# Tuning a minibinder against a glyoxalase

The target is a glyoxalase from Bacteroidota.

Target sequence: MEFQSVSPNLYVSHLATSMYFYTQLGFSATAVFPEGDEPIFAMMQNNGVTILLQTIDSLGDDLPEIPRQRSGAILLYFQVNKIRELAEKVGSFTAILKPLETTFYGATEFSVVDPDGFVLTFAEDE

Starting binder: GRYEMVAGPDVDDIIKEMKKLEEKFEDLSDEDFKKVLMAVIAMAMAPSLRKEAKEYAKSFGIEVEVEDKEVDGEPKLVFRFEVLN

Predicted starting complex, target first:
């Protein structure tokens, strides 16, 4: 058995705020539902990496296992290129949680927090 | 009429297959077709939205059902459309 991909579905308080944040990170909104109305879902993509954004309210009573309050119990780890350029750009529009640092295992990393408390770590080998 | 689409699970395949049906939805404007396409993508990528997306497509006269199915050992989505008069 081989896993083909994973696309995290982030439940967010305000879709437009989250769409703006991920657009500033370099993602594009490739699908928005409903289009032309108040959207409750967006598919954000960059070079084959997919993040789904969905409003918490749109769940209603579905999937009661998913907390309706903000949760930061997940960290998303992104492999990227040109990490120093990315860190500079990102630092211009949001606070850096953990500044750029080269780890003992040879990765250069930095972290931010998204509008709903999800921690994002970006890494480039060497 | 009634139409069937087997696609997925990736969005590019869904878009490609949905475009083949565009002429079958002849009463939809290009704008309304795009709105139905976005609902179909939401059904594929966010199963929790299937009820809302089905109701949204129905407001444009398109009934949509979706089924998860295995075709030749690969996971696929089967969309069934009915154009309402």
């Amino acid at each position: 058995m081989e896993f083909q991909s994973v696309s995290p579905n982030l439940y967010v308080s305000h879709l437009a705020t989250s769409m703006y944040f991920y657009t500033q990170l370099g993602f594009s909104a490739t699908a928005v539902f409903p289009e032309g109305d108040e959207p409750i879902f967006a598919m954000m993509q960059n070079n084959g990496v997919t993040i789904l954004l969905q409003t918490i309210d749109s769940l209603g009573d579905d999937l009661p296992e998913i907390p309706r309050q903000r949760s930061g119990a997940i960290l998303l780890y992104f492999q990227v290129n040109k990490i120093r350029e990315l860190a500079e750009k990102v630092g211009s529009f949001t606070a850096i949680l953990k500044p750029l640092e080269t780890t003992f295992y040879g990765a250069t990393e930095f972290s931010v927090v998204d509008p709903d408390g999800f921690v994002l770590t970006f890494a480039e080998d060497e | 009429g009634r139409y069937e689409m087997v696609a997925g699970p990736d969005v590019d395949d869904i878009i490609k297959e949905m475009k083949k049906l565009e002429e079958k939805f002849e009463d939809l404007s290009d704008e309304d077709f795009k709105k139905v396409l976005m609902a179909v993508i939401a059904m594929a990528m966010a199963p929790s939205l299937r009820k809302e997306a089905k109701e949204y497509a129905k407001s444009f006269g398109i009934e949509v059902e979706v089924e998860d199915k295995e075709v030749d050992g690969e996971p696929k989505l089967v969309f069934r459309f009915e154009v309402l008069n």

All structures and binding effects here are predictions from modelled interfaces, not measurements.

## 1. A46M/S48H

Problem: In a binder loop, Ala46 rests against target Phe41, and Ser48 hydrogen-bonds to target Gln54. Would A46M/S48H hurt how this binder sticks to the target?

Solution: Yes, it is predicted to hurt badly, leaving no reliable binding pose. The larger side chains may crowd a close-fitting loop, though their effects cannot be separated. The starting design remains the incumbent, the best so far and the base for the next variant.

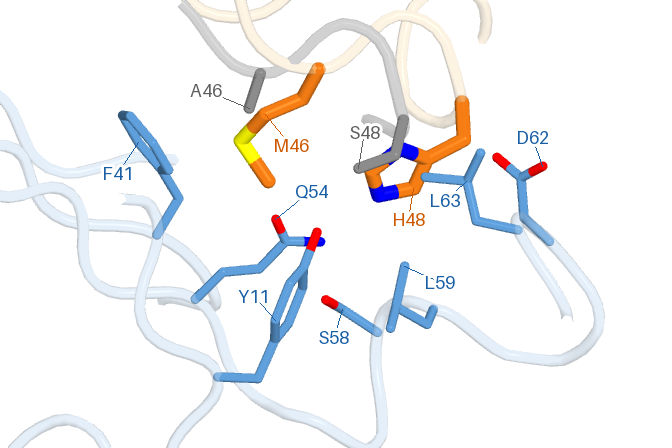
A46M/S48H near target Phe41, Gln54 and Asp62, with old side chains in gray, new ones in orange and target residues in blue. Each close-up shows one of several predicted models, with close polar atoms joined by dashes; only those that persist from model to model count as bonds in the text.

## 2. L77F

Problem: Leu77, on the binder's third strand, has no consistent contact with the target. How does binding shift, if at all, with L77F?

Solution: Predicted binding hardly shifts, so the incumbent stays. Phe77 also makes no lasting contact, which probably explains the result. Elsewhere, binder Lys35 settles against target Glu35 without evident benefit.

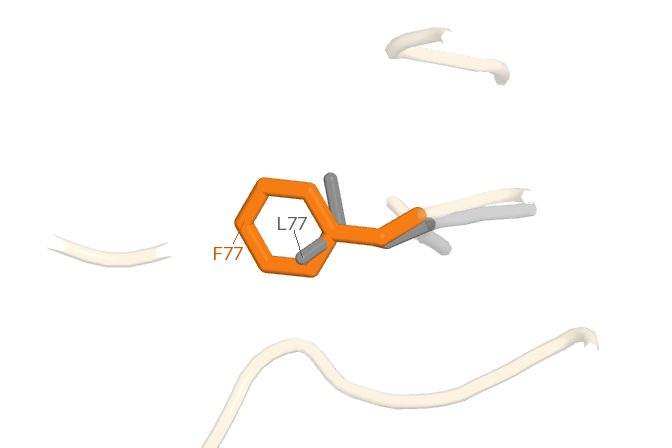
L77F, with no target residue near enough to be drawn.

## 3. S48R

Problem: Binder Ser48 supplies the loop's hydrogen bond to target Gln54. Would S48R alone be a step backward?

Solution: Yes, predicted binding worsens sharply, and the incumbent stands. The variant cannot be placed on the target with confidence. A long, charged arginine probably cannot reproduce serine's short-range hydrogen bond in the space available.

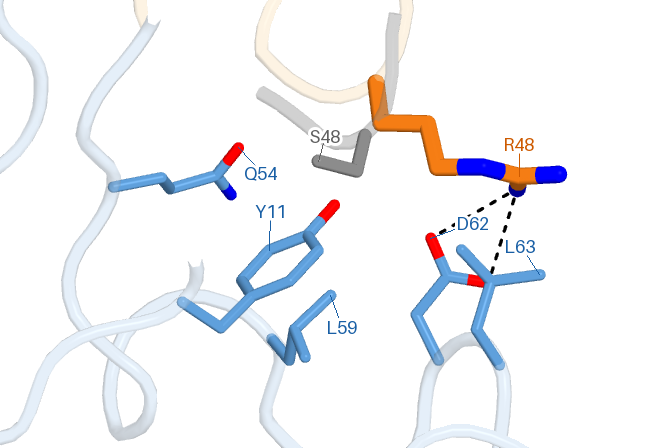
S48R beside target Tyr11, Gln54 and Asp62.

## 4. A39V

Problem: Ala39, in the binder's second helix, lies against target Phe33. What happens to binding when the binder carries A39V?

Solution: Binding is expected to deteriorate, so alanine stays. Val39 still touches Phe33, and the contacts alone do not explain the loss. Branched valine may fit less comfortably against the ring, and it generally suits helices less well than alanine.

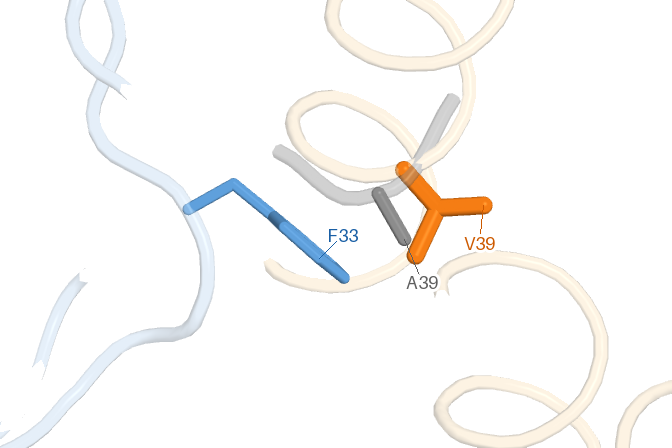
A39V next to target Phe33.

## 5. K34R/M45F/A53L

Problem: In the binder's second helix, Lys34 forms a salt bridge with target Glu35, and Met45 covers target Phe41, Met43 and Leu52. In its third, Ala53 meets target Phe33. Does K34R/M45F/A53L bring stronger binding than the incumbent's?

Solution: No, modelled binding weakens greatly, and the variant is dropped. No dependable pose emerges. All three side chains grow, so crowding is plausible, but no single substitution can be blamed.

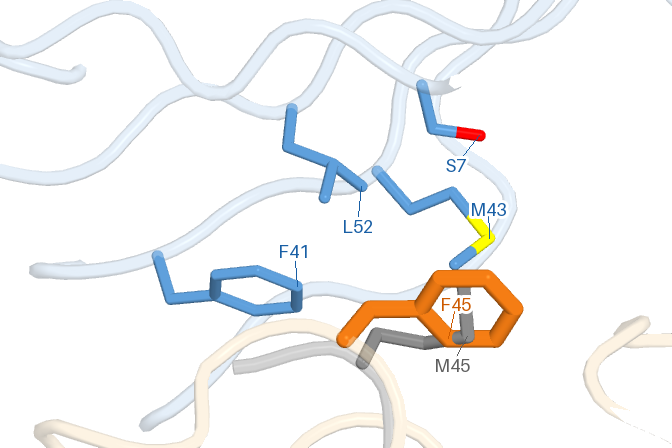
M45F among target Phe41, Met43 and Leu52.

## 6. I41T/A42N/S48N

Problem: On the binder's second helix, Ile41 touches target Ala31, and Ala42 nestles against target Phe33 and Phe41. Binder Ser48 bonds to target Gln54. Would I41T/A42N/S48N hurt binding?

Solution: Yes, severe harm is predicted, and the incumbent holds. The variant has no well-defined position on the target. One possible cost is burying polar groups against a nonpolar surface, where they lose water without gaining hydrogen-bond partners.

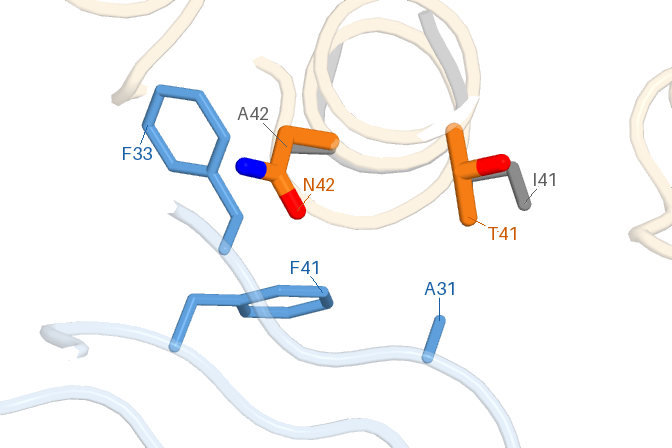
A42N and I41T, overlaid on the incumbent's pose, with target Ala31, Phe33 and Phe41.

## 7. M38R/A46V/E52I

Problem: The binder's second-helix Met38 contacts target Ala31 and Glu35, its loop Ala46 meets target Phe41, and its third-helix Glu52 grazes target Phe33. How does binding shift, if at all, with M38R/A46V/E52I?

Solution: It shifts far downward in the prediction, so nothing is kept. Without a trustworthy pose, the cause is uncertain. Arginine could in principle pair with Glu35, but it may be too bulky here, as may valine against Phe41.

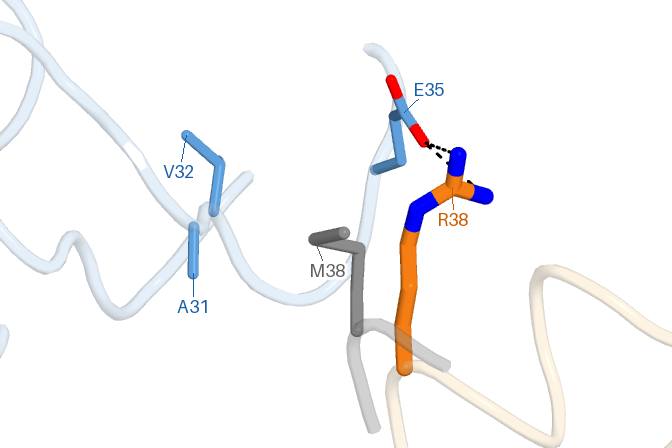
M38R near target Ala31, Val32 and Glu35.

## 8. K34R/K35E/A53V

Problem: Target Glu35 forms a salt bridge with binder Lys34 and is just brushed by neighbouring binder Lys35. Binder Ala53 sits against target Phe33. Would K34R/K35E/A53V be a step backward?

Solution: Yes, computed binding worsens, and the incumbent remains. Arg34 keeps the salt bridge, Val53 still meets Phe33, and binder Glu52 gains contact with target Ile40. However, the binder's new Glu35 lies against the target's Glu35. Repulsion between these acids is a likely contributor, though it is not tested alone.

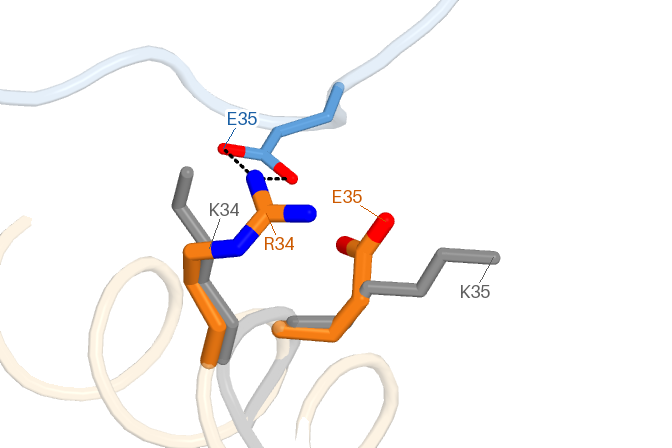
K34R and K35E beside target Glu35.

## 9. A39R/M45L/A53V

Problem: Binder Ala39 and Ala53 both touch target Phe33, while binder Met45 lies across target Phe41, Met43 and Leu52. What happens to binding with A39R/M45L/A53V?

Solution: Predicted binding deteriorates drastically, and the variant is set aside. It yields no convincing complex. Since even valine is unfavorable at position 39, arginine there is a reasonable suspect, although the other substitutions may add to the loss.

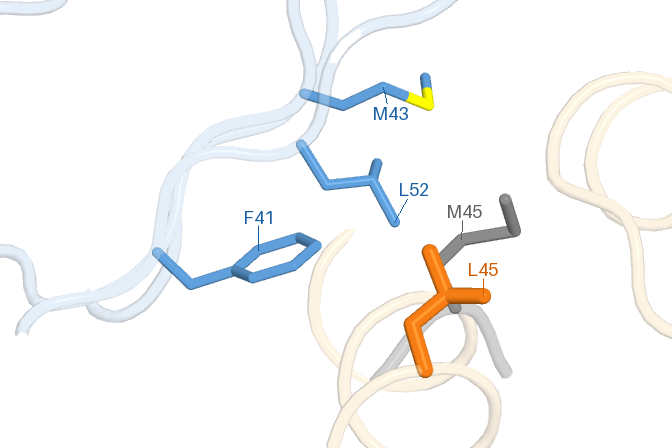
M45L with target Phe41, Met43 and Leu52.

## 10. V11K

Problem: Val11, in the binder's first helix, leans on target Met43. Does V11K bring stronger binding than the incumbent's?

Solution: No, predicted binding roughly matches the incumbent's, and valine stays. Lys11 keeps the Met43 contact and reaches target Thr30, while binder Met45 loses touch with target Leu52. Lysine's hydrocarbon stem probably stands in for valine, and the gain and loss may cancel.

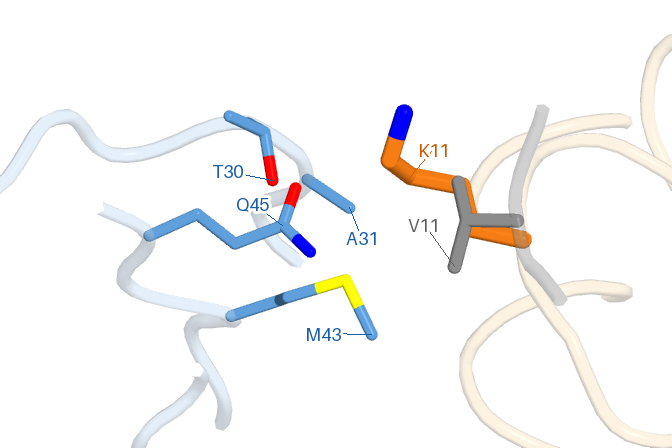
V11K near target Thr30, Ala31, Met43 and Gln45.

## 11. M38E/I41V/A42D

Problem: Along the binder's second helix, Met38 touches target Ala31 and Glu35, Ile41 shares that alanine, and Ala42 meets target Phe33 and Phe41. Would M38E/I41V/A42D hurt binding?

Solution: Yes, it is predicted to hurt greatly, and the incumbent is unchanged. No credible pose remains. Both new acids are plausible causes: Glu38 would approach the target's negative Glu35, and Asp42 would bury a charge against aromatic rings.

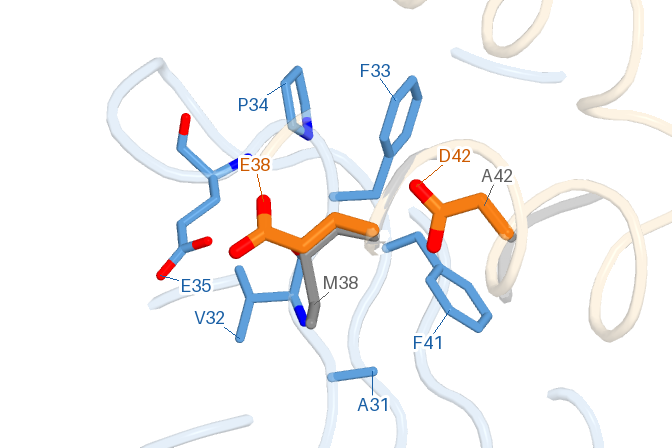
M38E and A42D, superimposed on the incumbent's pose, with target Ala31, Phe33, Glu35 and Phe41.

## 12. L49A

Problem: Leu49, in the binder's loop, presses against target Phe41 and Gln54. How does binding shift, if at all, with L49A?

Solution: Modelled binding shifts steeply downward, so leucine stays. The binder no longer docks reliably. This lone substitution suggests that Leu49 is a hydrophobic anchor, filling space that alanine's methyl group cannot reach.

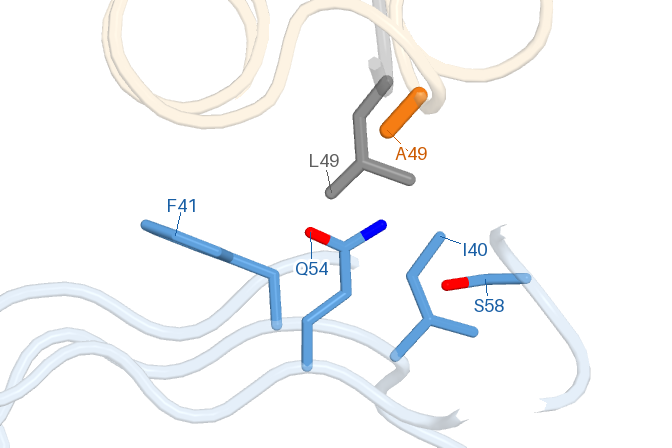
L49A beside target Ile40, Phe41, Gln54 and Ser58.

## 13. V11H/A42L/L49N

Problem: Binder Val11 contacts target Met43. Binder Ala42 and Leu49 share target Phe41 and also touch target Phe33 and Gln54, respectively. Would V11H/A42L/L49N be a step backward?

Solution: Yes, a long step backward in predicted binding, and the incumbent holds. The bound arrangement becomes uncertain. Losing Leu49 may be enough, as the previous variant suggests, and leucine at position 42 could also overfill a tight space.

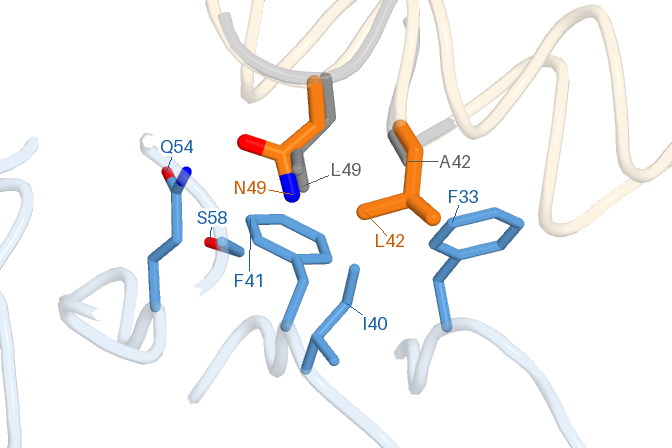
L49N and A42L, laid over the incumbent's pose, with target Phe33, Phe41 and Gln54.

## 14. K34H

Problem: Binder Lys34 lies along target Glu35 and forms a salt bridge with it. What happens to binding when the binder carries K34H?

Solution: Binding is expected to improve, and this variant becomes the incumbent. His34 replaces the salt bridge with a hydrogen bond to Glu35. Salt bridges exposed to water often contribute little, and the less flexible histidine may hold this target loop residue while giving up less freedom of motion.

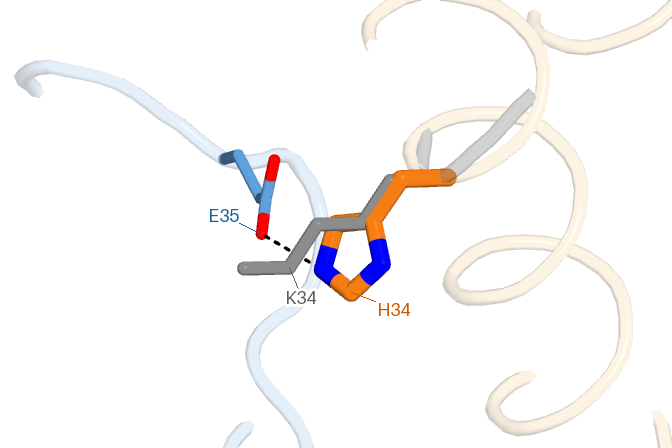
K34H next to target Glu35.

## 15. P9K/M38N/M45Y

Problem: Binder Pro9 sits in a loop without regular target contact. Binder Met38 touches target Ala31 and Glu35, and binder Met45 covers target Phe41, Met43 and Leu52. Does P9K/M38N/M45Y bring stronger binding than the incumbent's?

Solution: Yes, stronger binding is predicted, and all three substitutions join His34 in the incumbent. Asn38 fits against target Ala31 and Val32, hydrogen-bonding to Glu35 and to the Val32 backbone. Tyr45 keeps methionine's partners, and Lys9 remains unengaged. The new hydrogen bonds and the broad aromatic ring could each help, but neither effect is isolated.

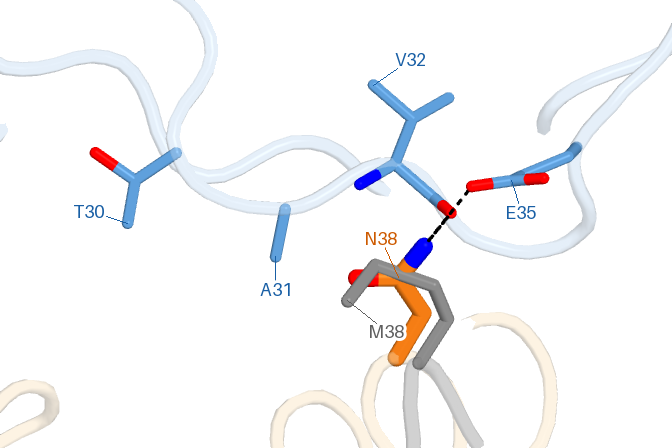
M38N near target Ala31, Val32 and Glu35.

## 16. A39N/Y45N/E52D

Problem: Binder Ala39 meets target Phe33, and binder Tyr45 spans target Phe41, Met43 and Leu52. Binder Glu52 only skims target Phe33, Ile40 and Ser58. Would A39N/Y45N/E52D hurt binding?

Solution: Yes, a heavy loss is predicted, so the incumbent stays. The variant finds no clear pose. A short, polar Asn45 would probably leave the hydrophobic patch poorly covered, and Asn39 may crowd Phe33.

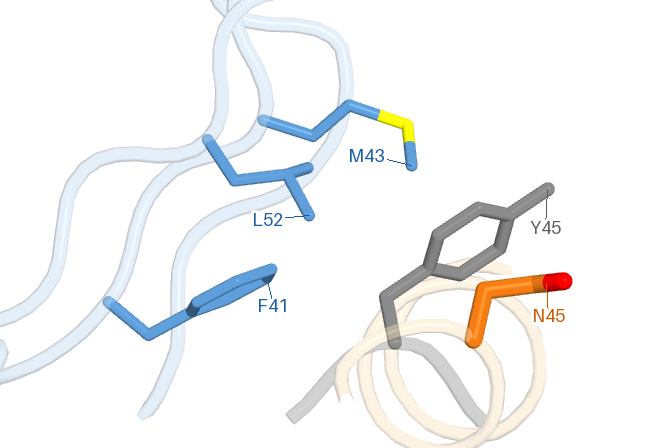
Y45N among target Phe41, Met43 and Leu52.

## 17. Y45L/A46V/Y56L

Problem: Binder Tyr45 and Ala46 sit on the patch around target Phe41, while Tyr56, in the binder's third helix, rests on target Phe33 and Pro34. How does binding shift, if at all, with Y45L/A46V/Y56L?

Solution: Computed binding shifts sharply downward, and the variant is discarded. Its placement is too uncertain to read contacts from. Leucines may be poor replacements for two flat rings, and valine may crowd the loop.

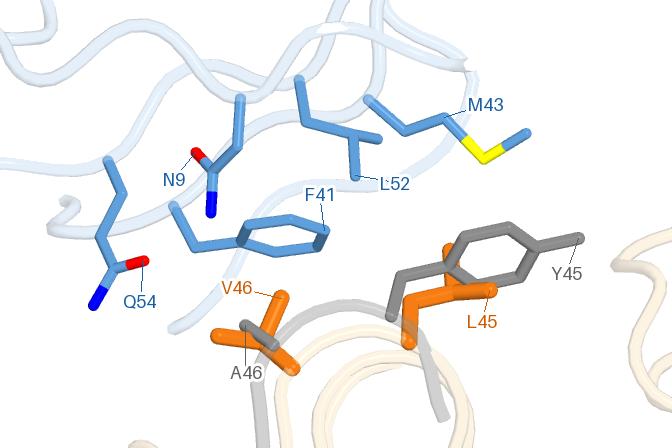
Y45L and A46V with target Phe41, Met43, Leu52 and Gln54.

## 18. V11I/N38R/Y45V

Problem: Binder Val11 now touches target Thr30 and Met43. Binder Asn38 hydrogen-bonds to target Val32 and Glu35, and binder Tyr45 covers the hydrophobic patch. Would V11I/N38R/Y45V be a step backward?

Solution: Yes, predicted binding worsens greatly, and the incumbent stands. No reliable complex is found. Arginine probably cannot match asparagine's bonding geometry, and valine may be too short to span the patch, but their shares of the loss are unknown.

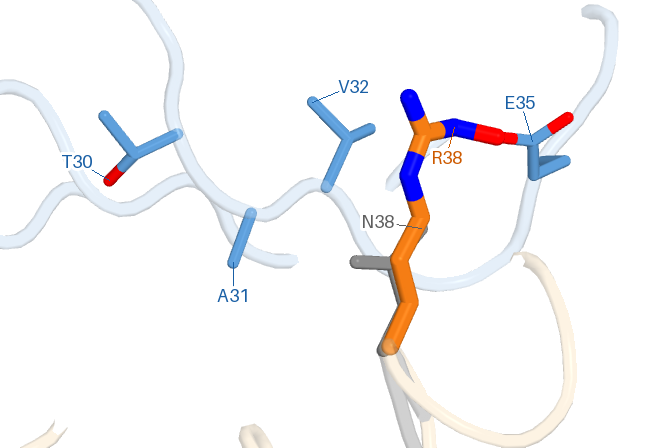
N38R near target Ala31, Val32 and Glu35.

## 19. V36I/A53G

Problem: Val36, in the binder's second helix, has no persistent target contact, while binder Ala53 lies against target Phe33. What happens to binding with V36I/A53G?

Solution: Binding is predicted to improve, and both substitutions enter the incumbent. Ile36 stays off the interface, Gly53 only grazes Phe33, and binder Lys35 gains contact with target Glu35. These contacts do not clearly explain the gain. Glycine may give Phe33 more room, or isoleucine may improve the binder's internal packing.

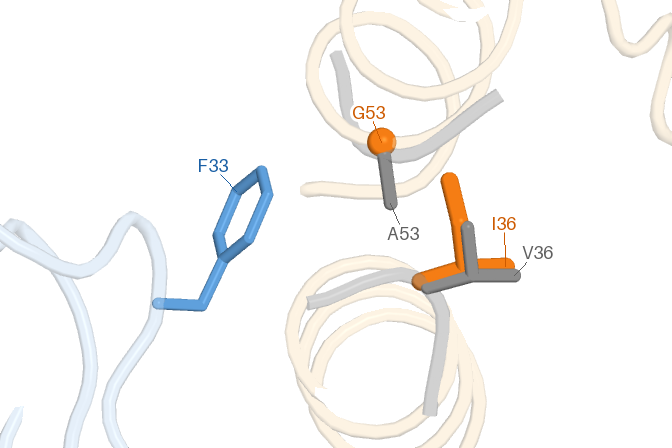
A53G and V36I, shown with target Phe33.

## The resulting design

The best design overall carries P9K/K34H/V36I/M38N/M45Y/A53G. It is predicted to bind far better than the starting design, through a confidently modelled interface.

Final binder: GRYEMVAGKDVDDIIKEMKKLEEKFEDLSDEDFHKILNAVIAMAYAPSLRKEGKEYAKSFGIEVEVEDKEVDGEPKLVFRFEVLN

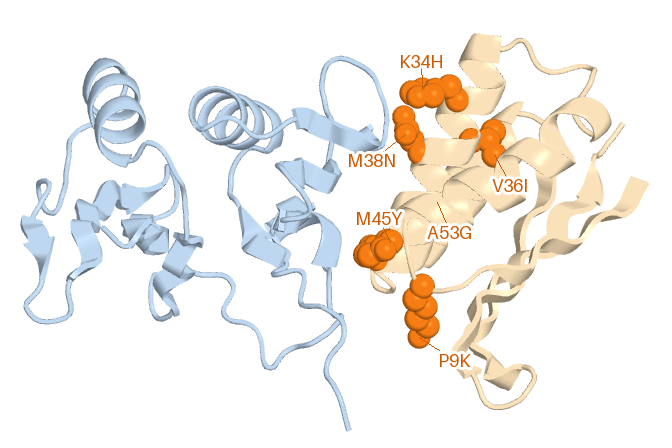
The whole final complex, with the target in pale blue, the binder in pale orange and side chains that differ from the start as orange spheres.

## What this target wants

The predictions favor a close, nonpolar fit over the target's strand residues Phe33, Phe41, Met43 and Leu52. On the binder, that means small side chains at 39, 42, 46 and 53, with larger ones around them: Leu49 as the apparent anchor, Tyr45 across the hydrophobic patch, Ile41 on target Ala31, and Tyr56 on target Phe33 and Pro34. Of these positions, only 39 and 49 are tested alone, so the other preferences are more tentative.

For polar contacts, the predictions favor compact hydrogen-bonding side chains on the binder: Ser48 for target Gln54, His34 for target Glu35, and Asn38 for both that glutamate and the backbone of target Val32. Binder position 11 tolerates lysine, and 77 tolerates phenylalanine.

They argue against trimming binder Leu49, enlarging Ala39 or putting a long side chain at 48. Combined substitutions also suggest avoiding acids near target Glu35, arginine at binder position 38, smaller side chains at 45, and bulky or polar groups where the binder's alanines meet the target's aromatic rings.